The target is a TIGR01841 family phasin from Hyphobacterium.

Target sequence: MKNAQTAANETIEQMTTAGNQAFKEGFEKSLKSVNELNAFQKENVEAVIASATAAGKNAEVLNTNAVAYAKTSMESAVAATKALTTAKSVQDMIEVQTDFVKSSMDMFMSEMTKTSELYAGAVKEVTKPINDRVAASVEMVQSAR

Starting minibinder: SAEIERLAREAAREVFEILAKLPDERAARIPNVIGYGVRMGAGPAAAELFLRFYEEEYRRANN

Co-folded model of the target and the binder:
């Protein structure tokens, strides 16, 4: 006949086994959550780096465009000076000056359009990695609900 | 920027060399007209540099 000590020992063993299993499962779940958070944060850091890289690239693009515009404008000024020196009359000089100013205004309008397009592209490329991480954050929060 | 400054100096020198071949009365107003165009094409900072460098060339040549 099984005595009270044997029944107590089986009960203690079952409680110890259940406690160990619960601890193991809780620890593994906690570790998985920490690993997922670390991976998410790593992607956030990478997105900041990608945004900074895009900013540097686009600043160089904008600077190169500004230098090219200045170069073209200076070359046009030299060409206008040459044309003025070959003018045969006051009427010729007025015509050369008028053409130069009109051409300079056309170059300015074209440059404003080009610069606006480059700037809009720069904003898009700089913000995209951050926007993608914001979207990922919203998706993660919505999935956890 | 240093690149725009270099471009303005080169243009001013080239314009001065072209105008130095003319009688002074024909050359007197051309730098200001050109400076206006540079202002429109490259901005006021570049135009100021251009005119400043032109004046430096003029003073150097005429003492």
């Amino acid at each position: 006949m099984k005595n009270a000590q044997t029944a107590a020992n089986e009960t203690i063993e079952q409680m110890t086994t259940a406690g160990n299993q619960a601890f193991k499962e809780g620890f593994e779940k906690s570790l998985k959550s920490v690993n997922e958070l670390n991976a998410f944060q790593k992607e956030n850091v990478e997105a900041v780096i990608a945004s900074a890289t895009a900013a540097g690239k686009n600043a160089e693009v904008l600077n190169t465009n500004a230098v090219a515009y200045a170069k073209t404008s200076m070359e046009s000024a030299v060409a206008a000076t040459k044309a003025l020196t070959t003018a045969k009359s006051v009427q010729d000089m007025i015509e050369v000056q008028t053409d130069f100013v009109k051409s300079s205004m056309d170059m300015f309008m074209s440059e404003m359009t080009k610069t606006s397009e480059l700037y809009a592209g720069a904003v898009k490329e700089v913000t995209k990695p951050i926007n993608d991480r914001v979207a990922a954050s919203v998706e993660m929060v919505q999935s956890a609900r | 920027s240093a690149e725009i400054e270099r471009l303005a100096r080169e243009a001013a020198r080239e314009v001065f060399e072209i105008l130095a071949k003319l009688p002074d009365e024909r050359a007197a107003r051309i730098p200001n007209v050109i400076g206006y165009g540079v202002r429109m094409g490259a901005g006021p900072a570049a135009a100021e540099l251009f005119l400043r460098f032109y004046e430096e060339e003029y003073r150097r040549a005429n003492n």

All structures and outcomes here come from computation, and none has been measured in an experiment.

Round 1 changes binder glycine 41 to alanine. In helix 2 of the starting design, the first parent, Gly41 makes backbone hydrogen bonds to target Tyr69 and Ser73. By the model's reckoning, the variant is a weaker binder than the parent. It has no reliable placement on the target, so the cause stays open, and the substitution is dropped.

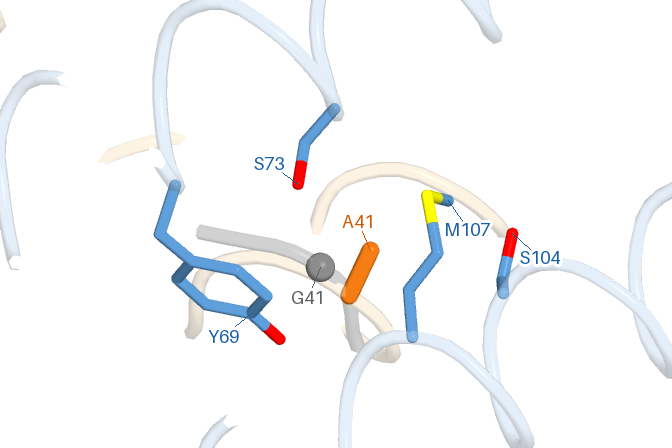
Glycine 41 to alanine near target Tyr69, Ser73, Ser104 and Met107, with the old residue gray, the new orange and the target's residues blue. Each close-up shows one of several predicted models, with close polar atoms joined by dashes; the text goes by what most predictions agree on, which may be fewer bonds.

Round 2 changes glycine 37 to valine in helix 2, where the glycine grazes target Phe100 and Ser104. Predicted summary: a large setback, and the parent stands. No dependable bound structure emerges. The helix probably lies too close to the target here to admit a branched side chain.

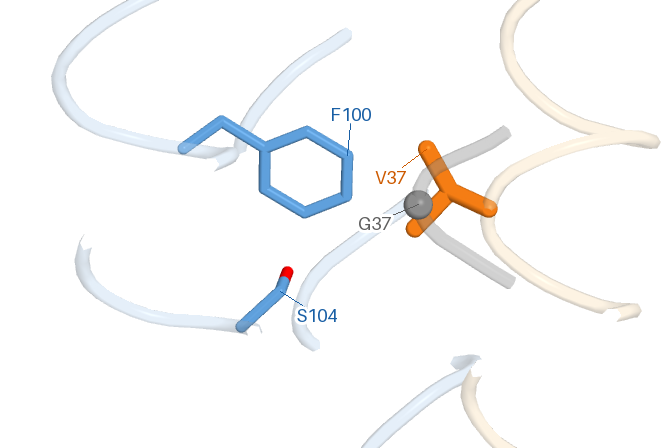
Glycine 37 to valine, with target Phe100 and Ser104.

Round 3 pairs glutamate 3 to valine with alanine 8 to tryptophan in helix 1. Glu3 rests against target Val67, and Ala8 just reaches target Met74. The variant is predicted to lose much of its affinity and is set aside. The model cannot place it with confidence. Crowding by tryptophan is plausible, but neither substitution is tested alone.

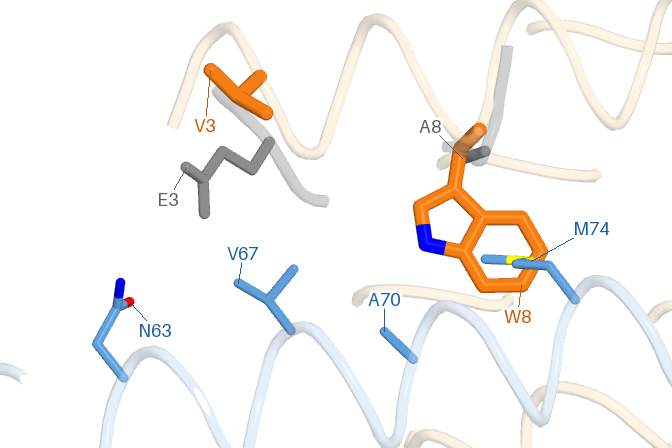
Glutamate 3 to valine and alanine 8 to tryptophan, laid onto the parent's pose, with target Asn63, Val67, Ala70 and Met74.

Round 4 combines leucine 7 to isoleucine in helix 1 with methionine 40 to isoleucine in helix 2. Leu7 contacts target Lys71, while Met40 meets target Met105 and makes a backbone hydrogen bond to Tyr69. The mutant should, by prediction, bind far more avidly, and it becomes the parent. Ile7 adds target Met74, and Ile40 lies against Ser104 and Met105 without the Tyr69 bond. Binder Ile34 now reaches target Phe100, and the Gly37 backbone bonds to Ser104. The branched side chains may seat both helices more snugly, though the credit belongs to the pair.

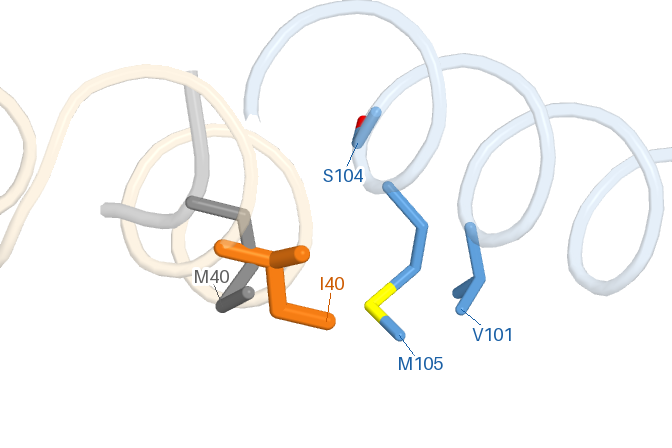
Methionine 40 to isoleucine, with target Val101, Ser104 and Met105.

Round 5 changes glycine 41 to asparagine. In this parent, Gly41 has a backbone hydrogen bond to target Tyr69. The model rates the variant a stronger binder, and it is carried forward. Asn41 keeps that bond, adds hydrogen bonds to target Ser73 and Ser104, and nestles against Ser104 and Met107. Bridging two target helices probably helps. Alanine was tried in a different parent, so the two results are not directly comparable.

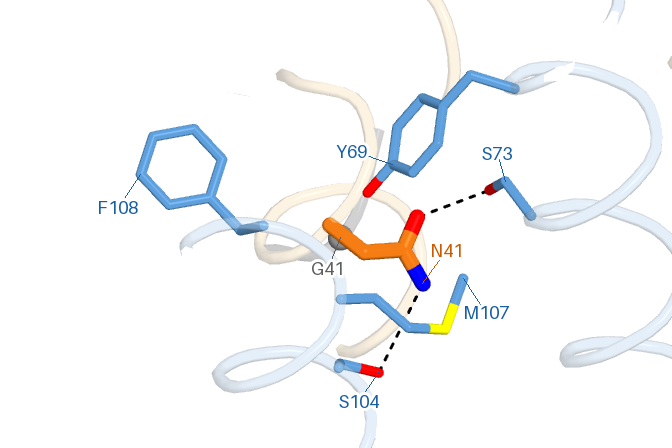
Glycine 41 to asparagine, with target Tyr69, Ser73, Ser104, Met107 and Phe108.

Round 6 changes isoleucine 34 to tryptophan. From helix 2, Ile34 sits among target Ala77, Ala80, Thr81 and Phe100. In sum, the prediction is a large setback, so Ile34 stays. No trustworthy pose is found. A hollow that suits isoleucine is likely too small for the rigid indole ring.

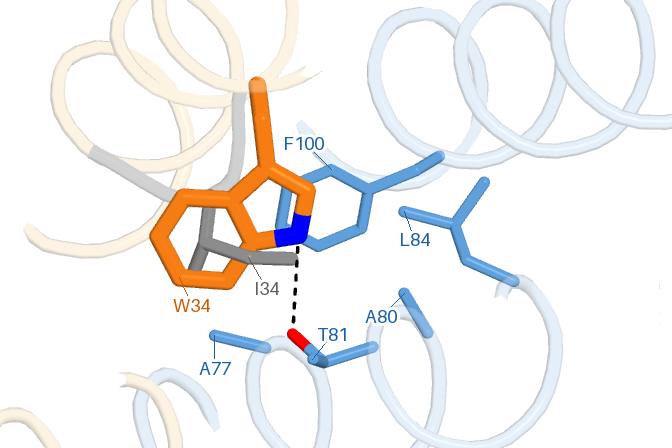
Isoleucine 34 to tryptophan, with target Ala77, Ala80, Thr81, Leu84 and Phe100.

Round 7 changes alanine 42 to methionine in helix 2, where the alanine brushes target Tyr69 and Ser73. The variant is expected to keep about the parent's affinity and is not adopted. Met42 stretches across target Ala70, Ser73 and Met74, but the hydrogen bonds from binder Gly37 to Ser104 and Asn41 to Ser73 disappear. The gains and losses may cancel.

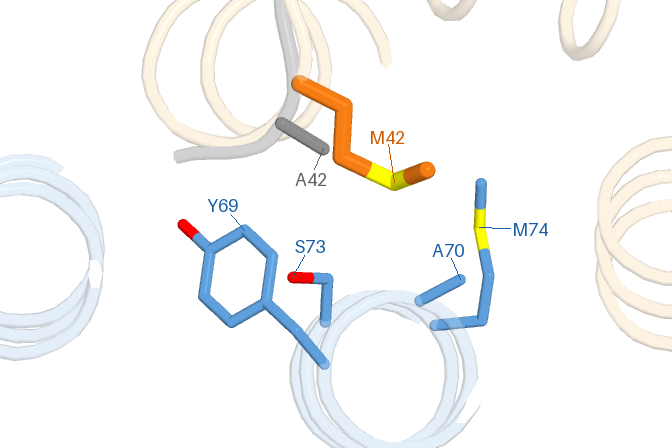
Alanine 42 to methionine, with target Tyr69, Ala70, Ser73 and Met74.

Round 8 changes tyrosine 36 to arginine in helix 2. Tyr36 leans on target Val101. In the model, the mutant should bind much as the parent does, and the parent is retained. Arg36 leaves Val101 and only skims target Gln97, suggesting that the tyrosine contact contributes little.

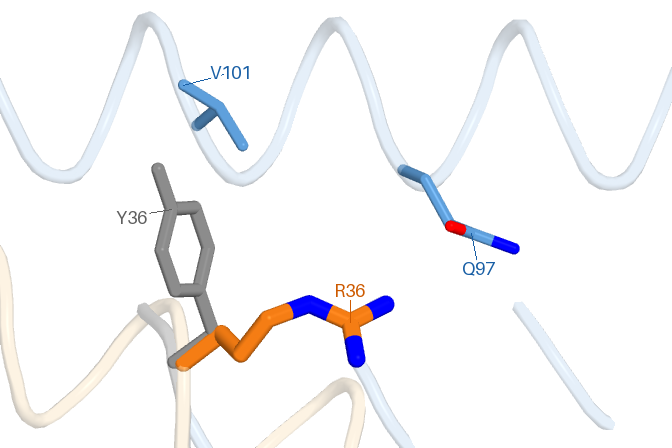
Tyrosine 36 to arginine, with target Gln97 and Val101.

Round 9 joins valine 15 to isoleucine in helix 1 with valine 33 to alanine in helix 2. Val15 touches target Val78 and Thr81, and Val33 touches target Leu84 and Gln97. By the model's reckoning, this is a far weaker binder, and it is discarded. Ile15 adds target Ala77, Ala33 loses Leu84 and hardly reaches Gln97, and binder Ile18 parts from Thr81. Extra bulk may displace helix 1, or alanine may leave a gap; this round cannot separate the two.

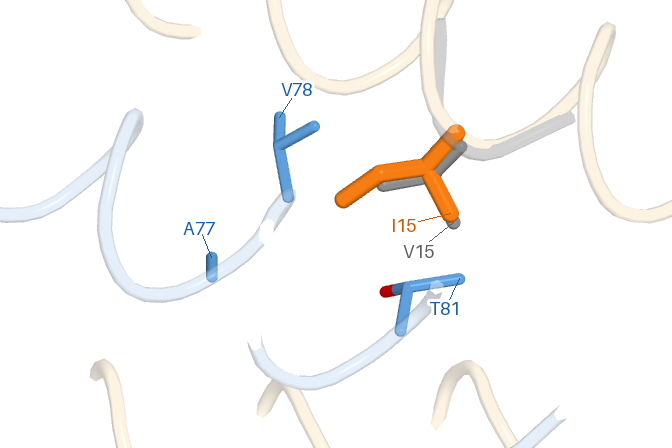
Valine 15 to isoleucine, with target Ala77, Val78 and Thr81.

Round 10 changes isoleucine 7 to alanine. Ile7 spans target Ala70, Lys71 and Met74. Computed summary: a setback, so Ile7 remains. Ala7 holds only Lys71, and helix 2 loses hydrogen bonds to target Ser73 and Ser104 while gaining one to Tyr69. A methyl group seems too short to cover this largely nonpolar patch.

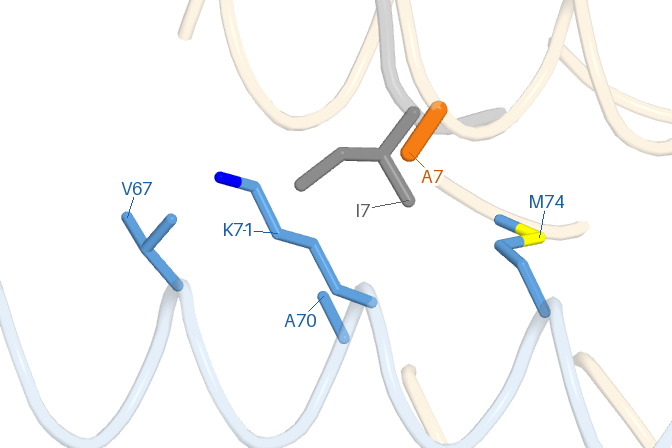
Isoleucine 7 to alanine, with target Val67, Ala70, Lys71 and Met74.

Round 11 changes alanine 8 to isoleucine. In the current parent, Ala8 lies against target Met74. The variant is predicted to gain affinity and becomes the new parent. Ile8 contacts the same methionine, binder Val38 rejoins it, and binder Arg26 hydrogen-bonds to the backbone of target Leu84. The larger aliphatic group probably buries the flexible Met74 side chain more fully.

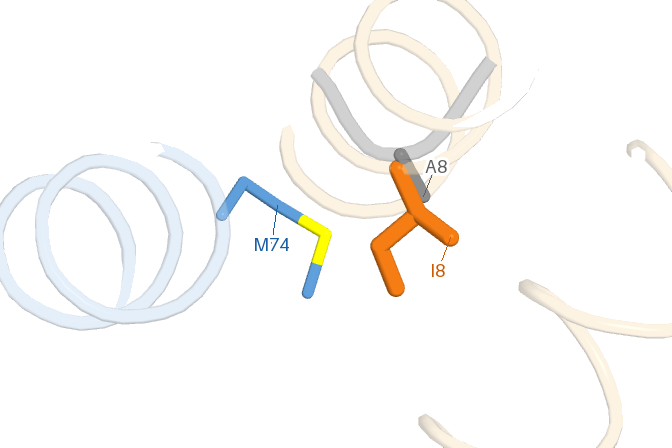
Alanine 8 to isoleucine, with target Met74.

Round 12 changes glutamate 14 to leucine in helix 1, where Glu14 rests on target Val78. The mutant is expected to bind about as avidly as the parent, which stays. Leu14 makes the same contact, so the charge appears unimportant here.

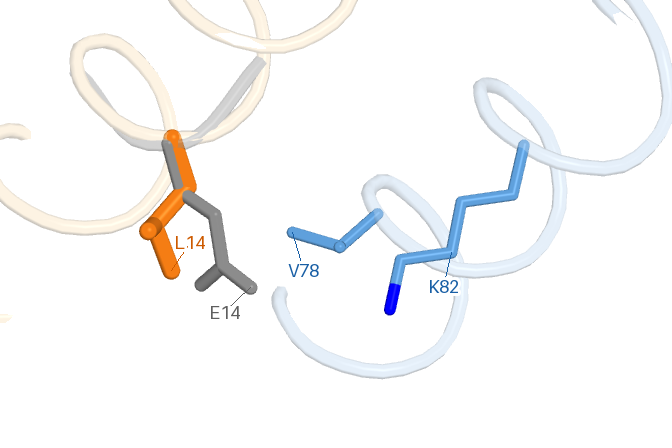
Glutamate 14 to leucine, with target Val78 and Lys82.

Round 13 combines valine 15 to threonine with valine 38 to leucine. Val15 contacts target Val78 and Thr81, while Val38, in helix 2, contacts target Met74. The model judges the variant about as good a binder as the parent, and neither substitution is kept. Thr15 gives up Val78, whereas Leu38 holds Met74 and adds target Ala77. One change may offset the other, or both may be mild.

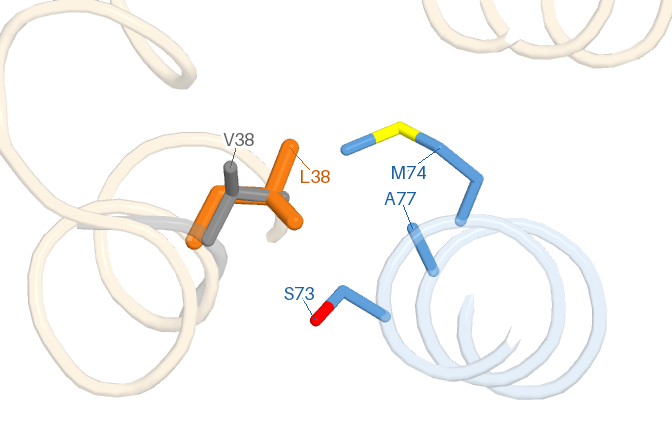
Valine 38 to leucine, with target Ser73, Met74 and Ala77.

Round 14 changes glutamate 14 to tyrosine, again at the contact with target Val78. Predicted summary: a neutral change, not carried forward. Tyr14 also meets only Val78, and its ring apparently finds nothing more to bury.

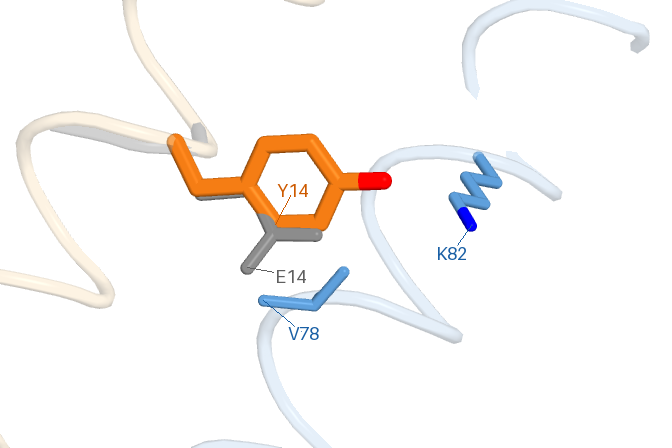
Glutamate 14 to tyrosine, with target Val78 and Lys82.

Round 15 pairs glutamate 14 to alanine with isoleucine 30 to alanine. Glu14 touches target Val78, and Ile30, in helix 2, touches target Leu84. The variant is computed to keep roughly the same affinity, and the parent stands. Both contacts become faint, but binder Ile34 picks up Leu84 and Arg26 reaches target Met93. These neighbors may make up for the trimmed side chains.

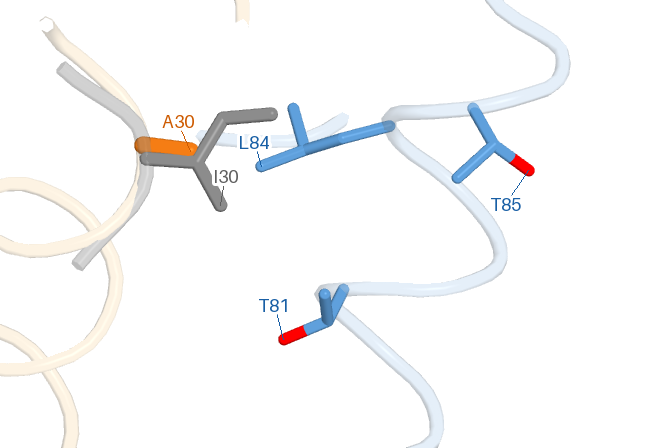
Isoleucine 30 to alanine, with target Thr81, Leu84 and Thr85.

Round 16 changes isoleucine 40 to leucine and asparagine 41 to threonine. Ile40 contacts target Ser104 and Met105, and Asn41 hydrogen-bonds to target Tyr69, Ser73 and Ser104. By prediction, the mutant should bind much like the parent, which is kept. Leu40 trades Met105 for target Val101. Thr41 loses the Ser104 bond but retains the others and still lies against target Ser104 and Met107, which may be enough.

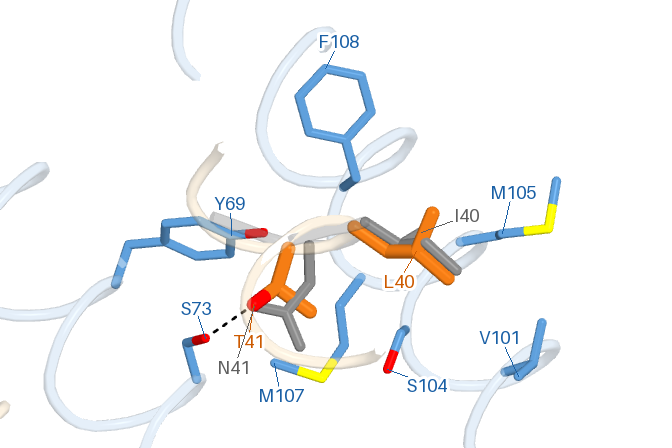
Isoleucine 40 to leucine and asparagine 41 to threonine, with target Tyr69, Ser73, Val101, Ser104, Met105 and Met107.

Round 17 changes asparagine 41 to isoleucine and alanine 42 to methionine. Asn41 links target Tyr69, Ser73 and Ser104, while Ala42 lightly touches the first two. By the model's reckoning, the variant binds about as well as the parent, and it is not taken up. Ile41 keeps the backbone bond to Tyr69 and replaces the serine hydrogen bonds with close packing, while Met42 covers target Ala70 and Ser73. Filling this space may matter as much as polarity, although Met42 could be compensating.

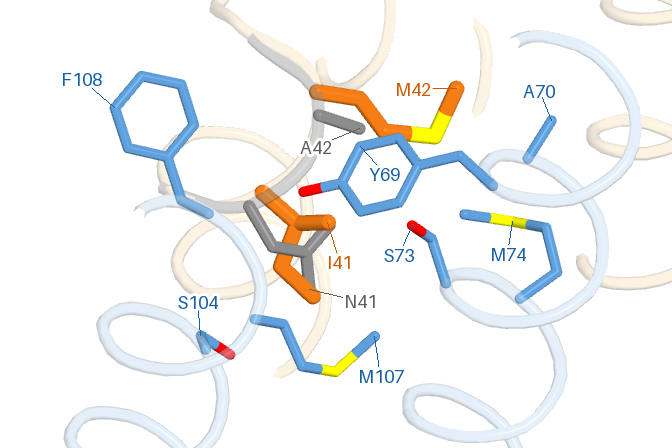
Asparagine 41 to isoleucine and alanine 42 to methionine, with target Tyr69, Ala70, Ser73, Ser104 and Met107.

Round 18 changes glutamate 3 to tyrosine near the start of helix 1, where Glu3 meets target Val67. The variant is predicted to keep about the parent's affinity, and Glu3 stays. Tyr3 also meets Val67, and binder Arg26 loses its bond to target Leu84. This edge position seems to accept either side chain.

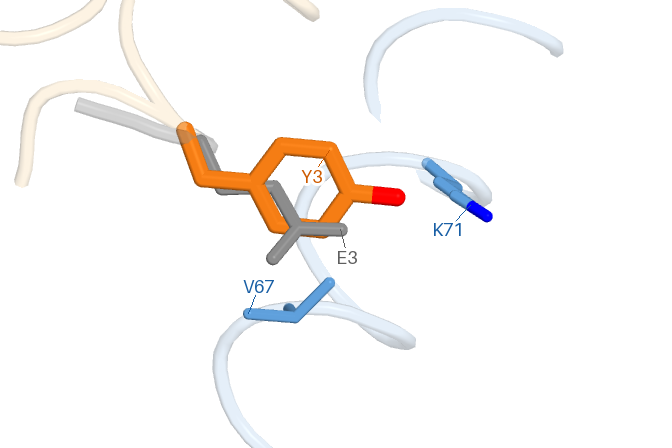
Glutamate 3 to tyrosine, with target Val67 and Lys71.

The best design in the series is the round 11 variant, carrying leucine 7 to isoleucine, alanine 8 to isoleucine, methionine 40 to isoleucine and glycine 41 to asparagine. Its interface is modelled with confidence, and its predicted binding is far better than that of the starting design.

Final minibinder: SAEIERIIREAAREVFEILAKLPDERAARIPNVIGYGVRINAGPAAAELFLRFYEEEYRRANN

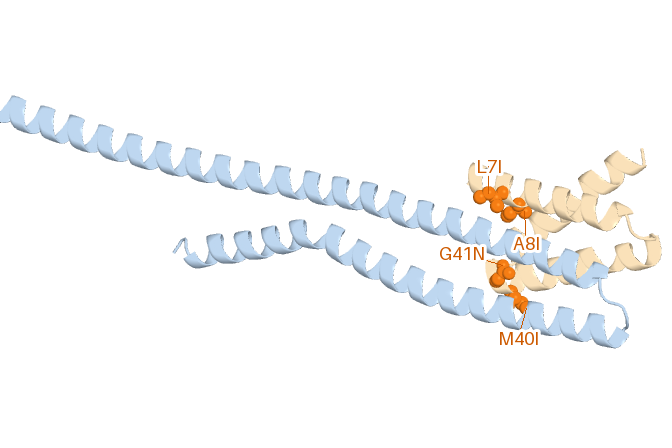
The final complex, with the target pale blue, the binder pale orange and the side chains that differ from the start as orange spheres.

Against this target, the predictions favor two binder helices that present medium-sized aliphatic side chains. Isoleucines at binder positions 7 and 8 cover target Met74, Ile34 fits among target Ala77, Ala80, Thr81 and Phe100, and isoleucine or leucine at 40 sits by target Ser104. Position 41 favors a side chain that reaches target Ser104 and Met107: asparagine improves on glycine, and threonine and isoleucine hold level within paired substitutions. Binder positions 3, 14, 30, 36 and 42 allow some variation without gain.

The predictions also favor keeping glycine at 37, where valine is costly. They argue against tryptophan at 34, alanine at 7 and, at least in the starting design, alanine at 41. Two pairings are likewise best avoided: valine at 3 with tryptophan at 8, and isoleucine at 15 with alanine at 33.